# Reviewing mutations in a minibinder against WhiB

The target is the transcriptional regulator WhiB from Actinomycetota, and the sequence used here may cover just one domain of it. The binder is a 94-residue miniprotein with three helices.

Target sequence: MQNWRDHAACRQEDPDLFFPIGTTGPAQVQAQQAKRVCGHCPVREQCLDWALETGQSIGIWGGTTETERRSLRRRARSRPRSG

Starting design: SYSERMFRRLKASVRLLAAAEAGGPPSPEERLEALRILLKRAEITRALKERAVEKAGSEDDRAHLRDMLEVRRKNYPLKLRLLREIEAEVAAAQ

Predicted starting complex, target first:
Amino acid sequence: MQNWRDHAACRQEDPDLFFPIGTTGPAQVQAQQAKRVCGHCPVREQCLDWALETGQSIGIWGGTTETERRSLRRRARSRPRSG
Amino acid sequence: SYSERMFRRLKASVRLLAAAEAGGPPSPEERLEALRILLKRAEITRALKERAVEKAGSEDDRAHLRDMLEVRRKNYPLKLRLLREIEAEVAAAQ
Repeated sequence: MQNWRDHAACRQEDPDLFFPIGTTGPAQVQAQQAKRVCGHCPVREQCLDWALETGQSIGIWGGTTETERRSLRRRARSRPRSG
Repeated sequence: SYSERMFRRLKASVRLLAAAEAGGPPSPEERLEALRILLKRAEITRALKERAVEKAGSEDDRAHLRDMLEVRRKNYPLKLRLLREIEAEVAAAQ
């Protein structure tokens, strides 16, 4: 399979699960539910890499929230080069 | 089947969202409110994703985003079915 997207576990779920809106308790619960699905996804890392590369600003991608991805992008920019 | 699995997942998601507000087992009214919020969020994210389709840098990325939009369209009747089911529960409780 050339497209990792075809193997994503979230394809068995309603896509709206992965787009919580707001900062209230229900949005946090929805995000945790989506993260549980991502935790069993065989292509989770590819999904996260795609979201970071394309700058996805909303939604749960690769088990991460918007805030978590902002932090990951900041750390990636300041991380020393290896080898 | 896809429709049966997806309907079960939608019911579970709505119940989970409603339970977070209720602090326990949610009433039909609380489940109805949670579903209305989910539907409102779906419309907001659809508009944002349609803009992302226009800005996609590759045809593969554009196709991926369009597929997500189509799944949302396919699932909409299931959300309406659930809405009607919960509305009936609310009416029966009155």

The site on WhiB spans both helices and loops. It includes an acidic stretch (E13, D14 and D16), nonpolar side chains such as P15, F19, I21 and V29, and a region where W50 and W61 lie alongside the polar R5, T54 and Q56.

All structures and binding changes described here come from computation, and none has been measured at the bench. Every mutation is in the binder, and each trial is built on and compared with the running best, which at first is the starting design.

## Trial 1: L48F and K79L

L48 in helix 2 becomes aromatic, and K79 in helix 3 loses its charge. Neither has assignable contacts, because the starting design cannot be placed reliably on WhiB. The pair scores below the start and is dropped. Its placement is also uncertain, so the structure offers no explanation.

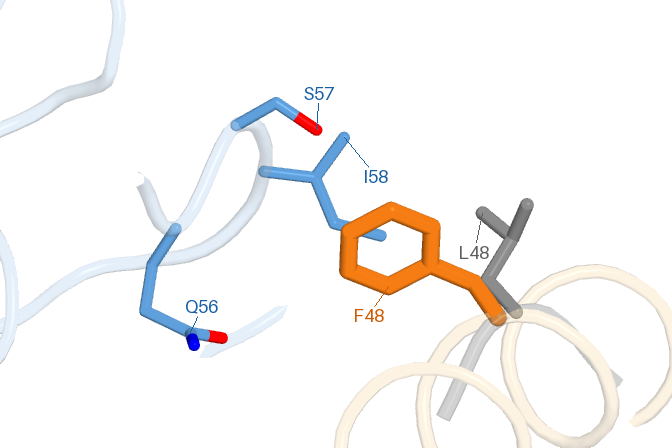
L48F is shown with the old side chain in gray, the new one in orange, and target residues Q56, S57 and I58 in blue. Throughout, dashed lines are the polar contacts of just the one model drawn; the text counts only contacts that most of the models share.

## Trial 2: R9H

Histidine, shorter and mostly neutral, replaces R9 in helix 1, whose partners are unknown in the starting design. Computed binding goes down, and arginine stays. The variant has no trustworthy pose from which to read a reason.

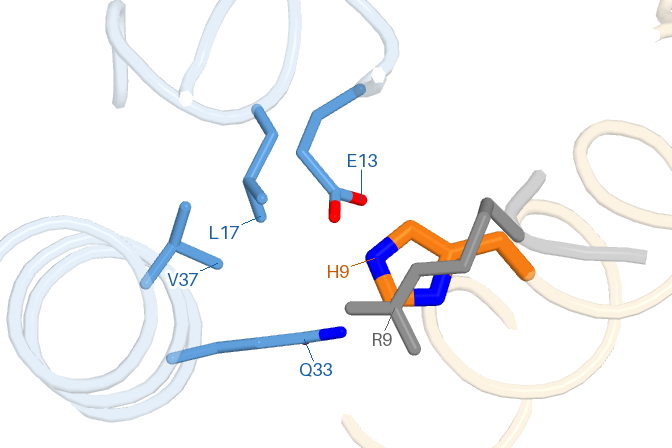
R9H is shown with target residues E13, L17, Q33 and V37.

## Trial 3: K49T and D61F

These mutations remove a positive charge from helix 2 and a negative one from helix 3, again at positions without defined contacts. The variant ranks about level with the start and is not kept. How it sits on WhiB remains unresolved.

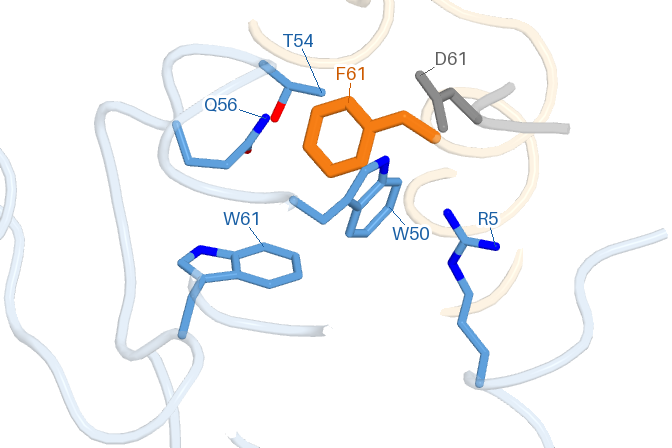
D61F appears with target residues R5, W50, T54, Q56 and W61.

## Trial 4: L10K and L17W

Two leucines in helix 1, neither with an established partner, become a charged lysine and a bulky tryptophan. The modelled interaction gets weaker, and the start remains the running best. With two mutations and no dependable pose, the loss cannot be traced to either.

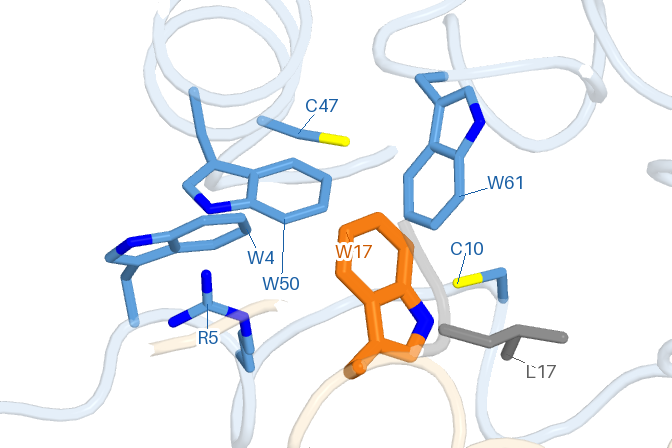
L17W is shown with the old binder laid onto the new pose, among target residues including W4, R5, W50 and W61.

## Trial 5: D61E

D61 in helix 3, which has no reliable contacts, keeps its charge and grows by one methylene group. Computed binding goes up sharply, and this variant becomes the running best.

The binder now takes a well-defined position, with E61 resting against the target's W50 and T54 and hydrogen bonding to its Q56. The extra length probably lets the side chain lie along the tryptophan while its carboxylate reaches a polar partner.

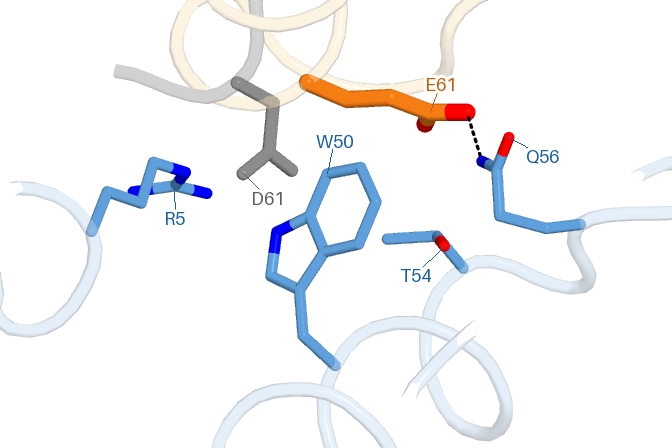
D61E is shown with target residues R5, W50, T54 and Q56.

## Trial 6: L38Y

L38 in helix 2 only grazes the target's Q30. With tyrosine in its place, the design scores far above the running best, and L38Y is carried forward with D61E.

Y38 lies against the target's D16, L17 and Q30, and hydrogen bonds to its D14 and the backbone of its L17. Elsewhere, binder R72 gains packing against target D16, while binder R9 loses a hydrogen bond to the backbone of target Q12. The ring seems to fill space that leucine leaves open, and its hydroxyl suits the polar groups around it.

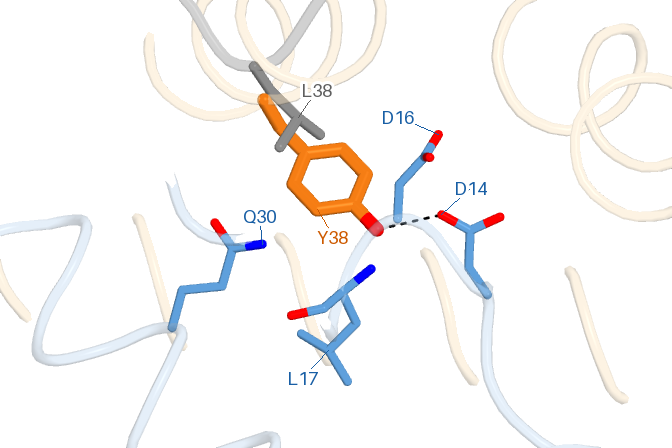
L38Y appears among target residues D14, D16, L17 and Q30.

## Trial 7: R9L

In the running best, R9 of helix 1 forms a salt bridge with the target's E13. Changing it to leucine makes the design rank worse, so arginine is retained. L9 makes only glancing contact with the target's Q12 and E13. Loss of the charge pair is the likely cost, and a preference for a long, positive side chain would also fit R9H.

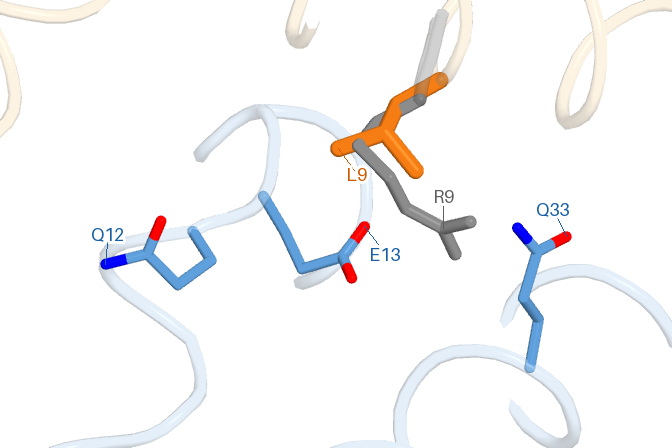
R9L is shown with target residues Q12, E13 and Q33.

## Trial 8: A42Y

A42 in helix 2, whose methyl group sits against the target's D16, becomes tyrosine. Computed binding goes down, and the mutation is discarded.

Y42 still touches target D16, but its neighbours shift. Binder Y38 loses its packing against target Q30, binder R41 gains a hydrogen bond to that glutamine, and binder R72 moves its packing from target D16 to P15. A large ring here may disturb the fit around Y38.

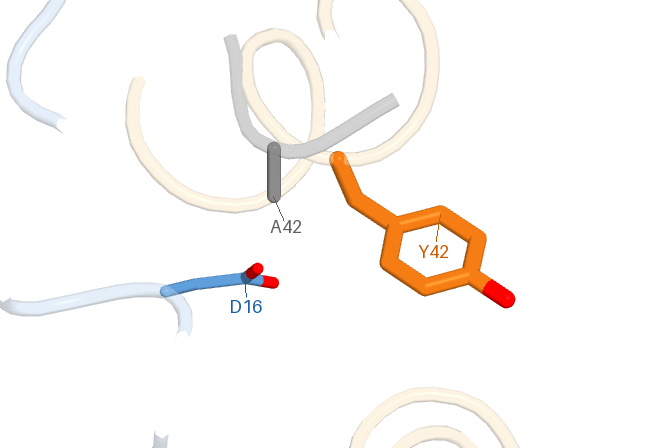
A42Y is shown beside target residue D16.

## Trial 9: R9T and E61D

Threonine replaces R9, the helix 1 partner of target E13. Aspartate returns in place of E61, which touches the target's W50, T54 and Q56 from helix 3. The modelled interaction gets much weaker, and neither mutation is kept.

T9 touches target E13 without a salt bridge. D61 contacts target T54 and hydrogen bonds to W50 instead of Q56, while the adjacent binder D60 loses its bonds to target R5 and W50. Binder K49 picks up target Q56 and I58. Both mutations plausibly contribute, given the single changes at these positions, but their shares cannot be separated.

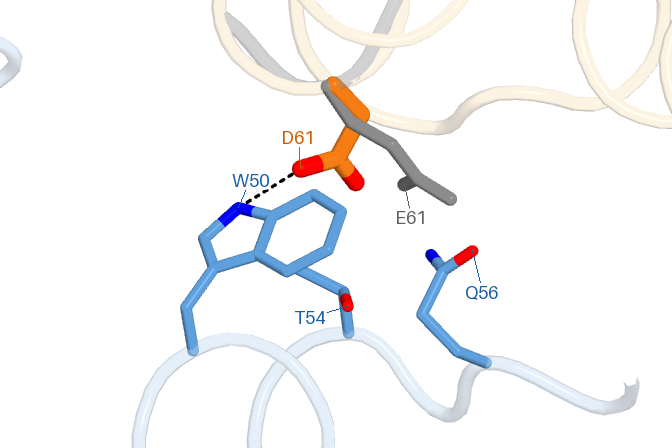
E61D appears with target residues W50, T54 and Q56.

## Trial 10: E21S and R72M

E21 in helix 1 leans on the target's P26, and R72 in helix 3 both touches its D16 and forms a salt bridge with it. With serine and methionine there, computed binding is essentially unchanged, and the running best stands.

S21 has no consistent partner. M72 lies against the target's P15, D16 and F19, and binder R41 gains contact with target P26 and A27. New packing may offset the lost contacts, or those contacts may be worth little.

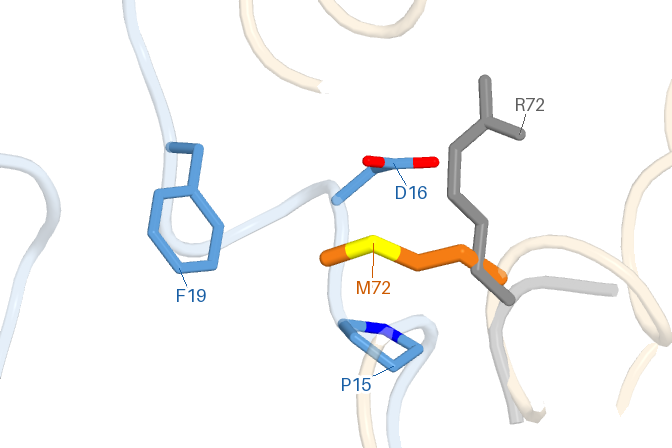
R72M is shown with target residues P15, D16 and F19.

## Trial 11: A42K and H64Y

Lysine replaces A42, next to target D16. Tyrosine replaces H64 in helix 3, which nestles against the target's R5, W50 and W61 and hydrogen bonds to that arginine. The pair scores about the same as the running best and is set aside.

K42 makes no lasting contact, while Y64 keeps the packing, adds target W4 and loses the hydrogen bond. Along helix 2, Y38 and R41 gain contacts, but T45 and K49 both lose touch with target F19. Gains and losses may cancel, so neither mutation is shown to be neutral alone.

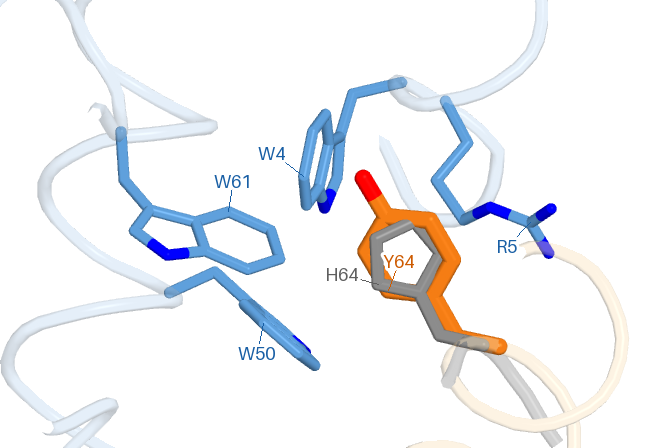
H64Y appears among target residues W4, R5, W50 and W61.

## Trial 12: A42R

Arginine alone now replaces the helix 2 alanine that touches target D16. The design ranks worse, and A42 stays.

R42 keeps that contact and adds a salt bridge, so an attractive charge pair does not guarantee a predicted gain. As with A42Y, binder R41 gains a bond to target Q30 and binder R72 meets target P15. Bulk held against target D16 may force an unhelpful adjustment, which K42 perhaps avoids by not engaging it.

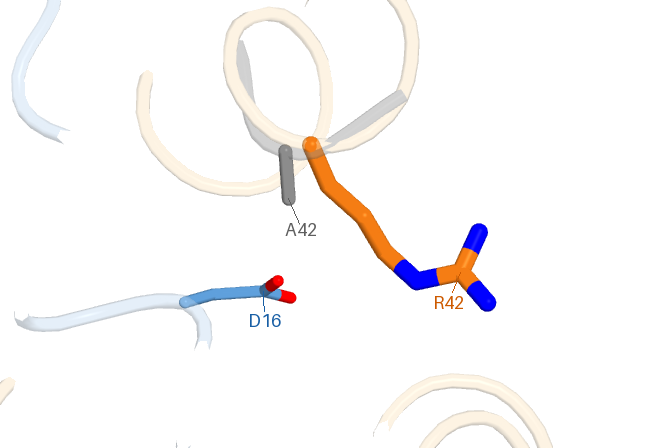
A42R is shown beside target residue D16.

## Trial 13: Y38Q and E61H

Glutamine replaces Y38, which meets the target's D14, D16, L17 and Q30, and histidine replaces E61, which meets its W50, T54 and Q56. The variant scores far below the running best and is rejected.

Q38 has no stable hold on WhiB. H61 keeps the glutamate's partners, although binder D60 loses its hydrogen bond to target W50. The missing tyrosine contacts are the most visible explanation, but histidine may carry a cost too.

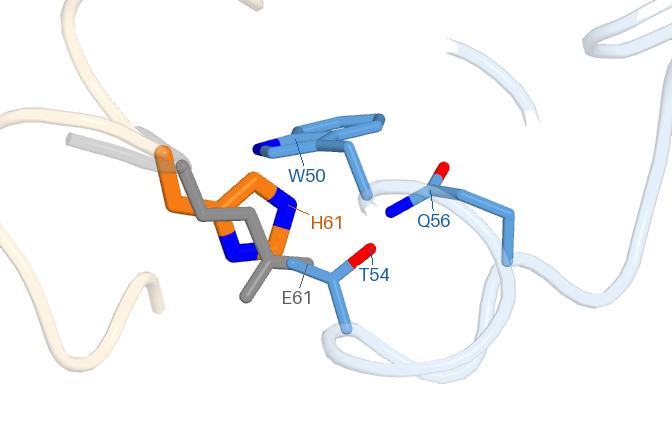
E61H is shown with target residues W50, T54 and Q56.

## Trial 14: R41N and K49Q

Two positive residues in helix 2 become neutral amides. R41 touches the target's I21 and hydrogen bonds to its backbone, while K49 rests on target F19 and forms a salt bridge with target D16. The modelled interaction gets stronger, and both mutations join the running best.

N41 and Q49 keep the packing and give up the polar bonds. Binder R72 shifts its packing from target D16 to P15 and F19, and binder R9 regains its bond to the backbone of target Q12. Shorter, uncharged side chains may suit this nonpolar stretch of loop, though neither mutation can be credited alone.

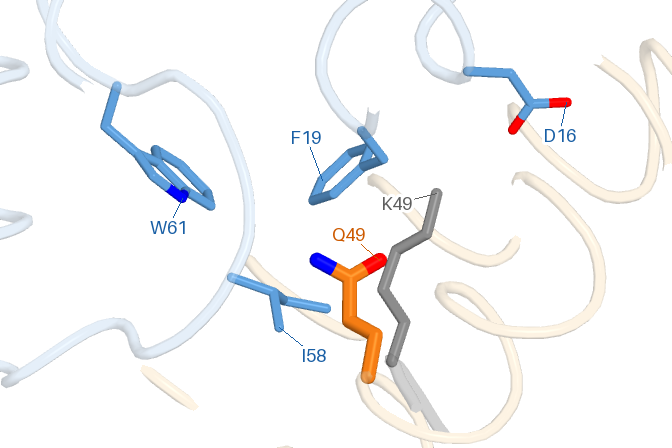
K49Q appears with target residues D16, F19, I58 and W61.

## Trial 15: L17G

The binder's L17, in helix 1, lies against the target's V29 and Q30, and glycine removes its side chain entirely. Computed binding holds about steady, and leucine is retained. G17 just brushes target V29, while binder I37 gains contact with target P26. The leucine's packing appears either modest in value or readily replaced.

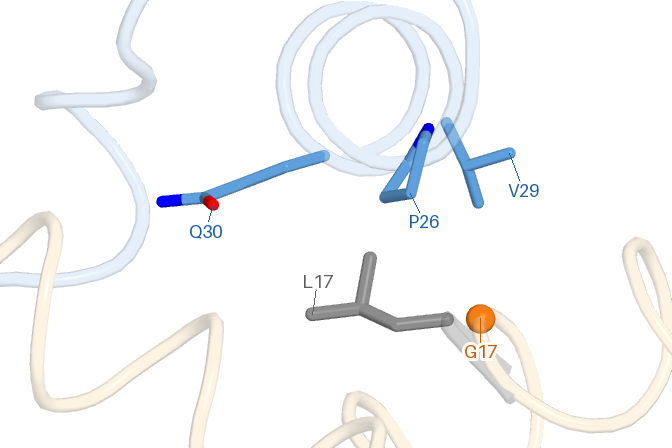
L17G is shown with target residues P26, V29 and Q30.

## Trial 16: L16F and R72K

L16 in helix 1 touches the target's V29 and Q33, and R72 in helix 3 covers its P15 and F19 while pairing with its D16. With phenylalanine and lysine substituted, the design ranks about the same and is not adopted.

Both new residues keep the old partners, salt bridge included, although binder R9 loses its backbone bond to target Q12. The conserved chemistry probably explains the level result.

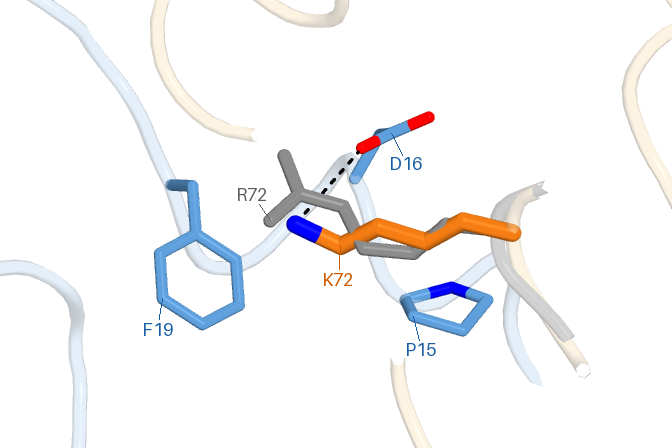
R72K appears with target residues P15, D16 and F19.

## Trial 17: R72S

The same arginine, in contact with target P15, D16 and F19, is cut back to serine. The modelled interaction is about as strong as before, and R72 stays.

S72 makes only a hydrogen bond to target D16. Binder E21 and K79 also lose packing against target P26 and D16, respectively. Together with the methionine and lysine variants, this suggests that R72 matters less than its contacts imply.

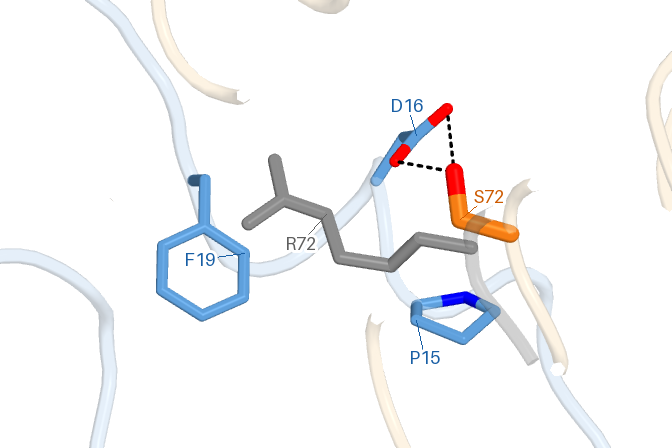
R72S is shown with target residues P15, D16 and F19.

## Trial 18: I44L

I44 in helix 2, which sits against the target's I21, becomes its isomer leucine. The variant scores level with the running best and is not carried forward. L44 touches the same residue, so either branching pattern seems to serve.

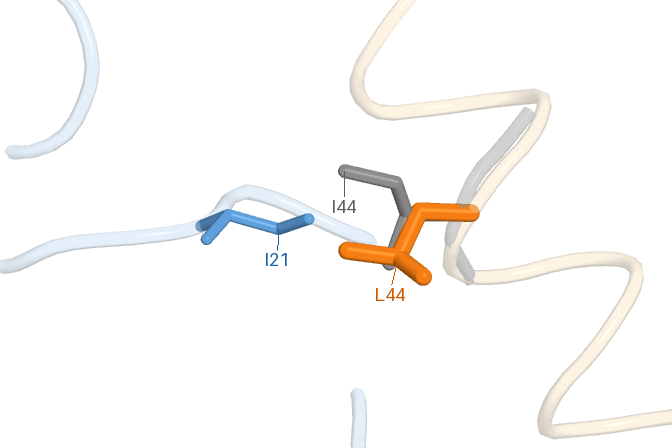
I44L is shown beside target residue I21.

## The resulting design

The overall best is the design from trial 14, carrying L38Y, R41N, K49Q and D61E. It ranks far better than the start and has a confidently predicted interface.

Final sequence: SYSERMFRRLKASVRLLAAAEAGGPPSPEERLEALRIYLKNAEITRALQERAVEKAGSEDERAHLRDMLEVRRKNYPLKLRLLREIEAEVAAAQ

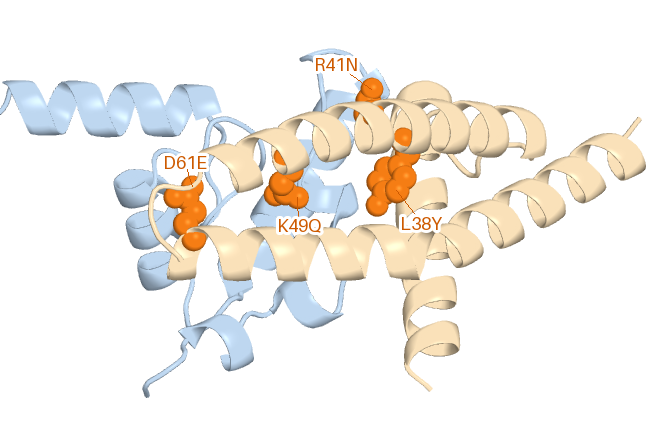
The whole final complex is shown with WhiB in pale blue, the binder in pale orange, and the side chains that differ from the start as orange spheres.

## What WhiB wants from a binder

The predictions depend most clearly on two binder positions. At 38 they favor tyrosine, which offers both a ring and hydrogen bonding to the target's D14, D16, L17 and Q30. At 61 they favor glutamate, long enough to lie against target W50 and T54 and reach Q56. Arginine at binder position 9, facing target E13, is also preferred to its alternatives.

Along helix 2, the predictions favor the neutral pair N41 and Q49 over the target's I21 and F19, and alanine at 42. In helix 3, D60, H64, L65 and M68 together cover the target's R5, F19, W50 and W61, though none is tested alone. Binder positions 17, 44 and 72 tolerate the single mutations tried on the final design and look like the places with most freedom.

The changes to avoid, by these predictions, are shortening E61, giving up Y38, removing the charge at 9, and putting tyrosine or arginine at 42. An acidic target does not reward every positive charge: salt bridges to target D16 can be lost without a net predicted penalty, and the one added from position 42 comes with weaker computed binding.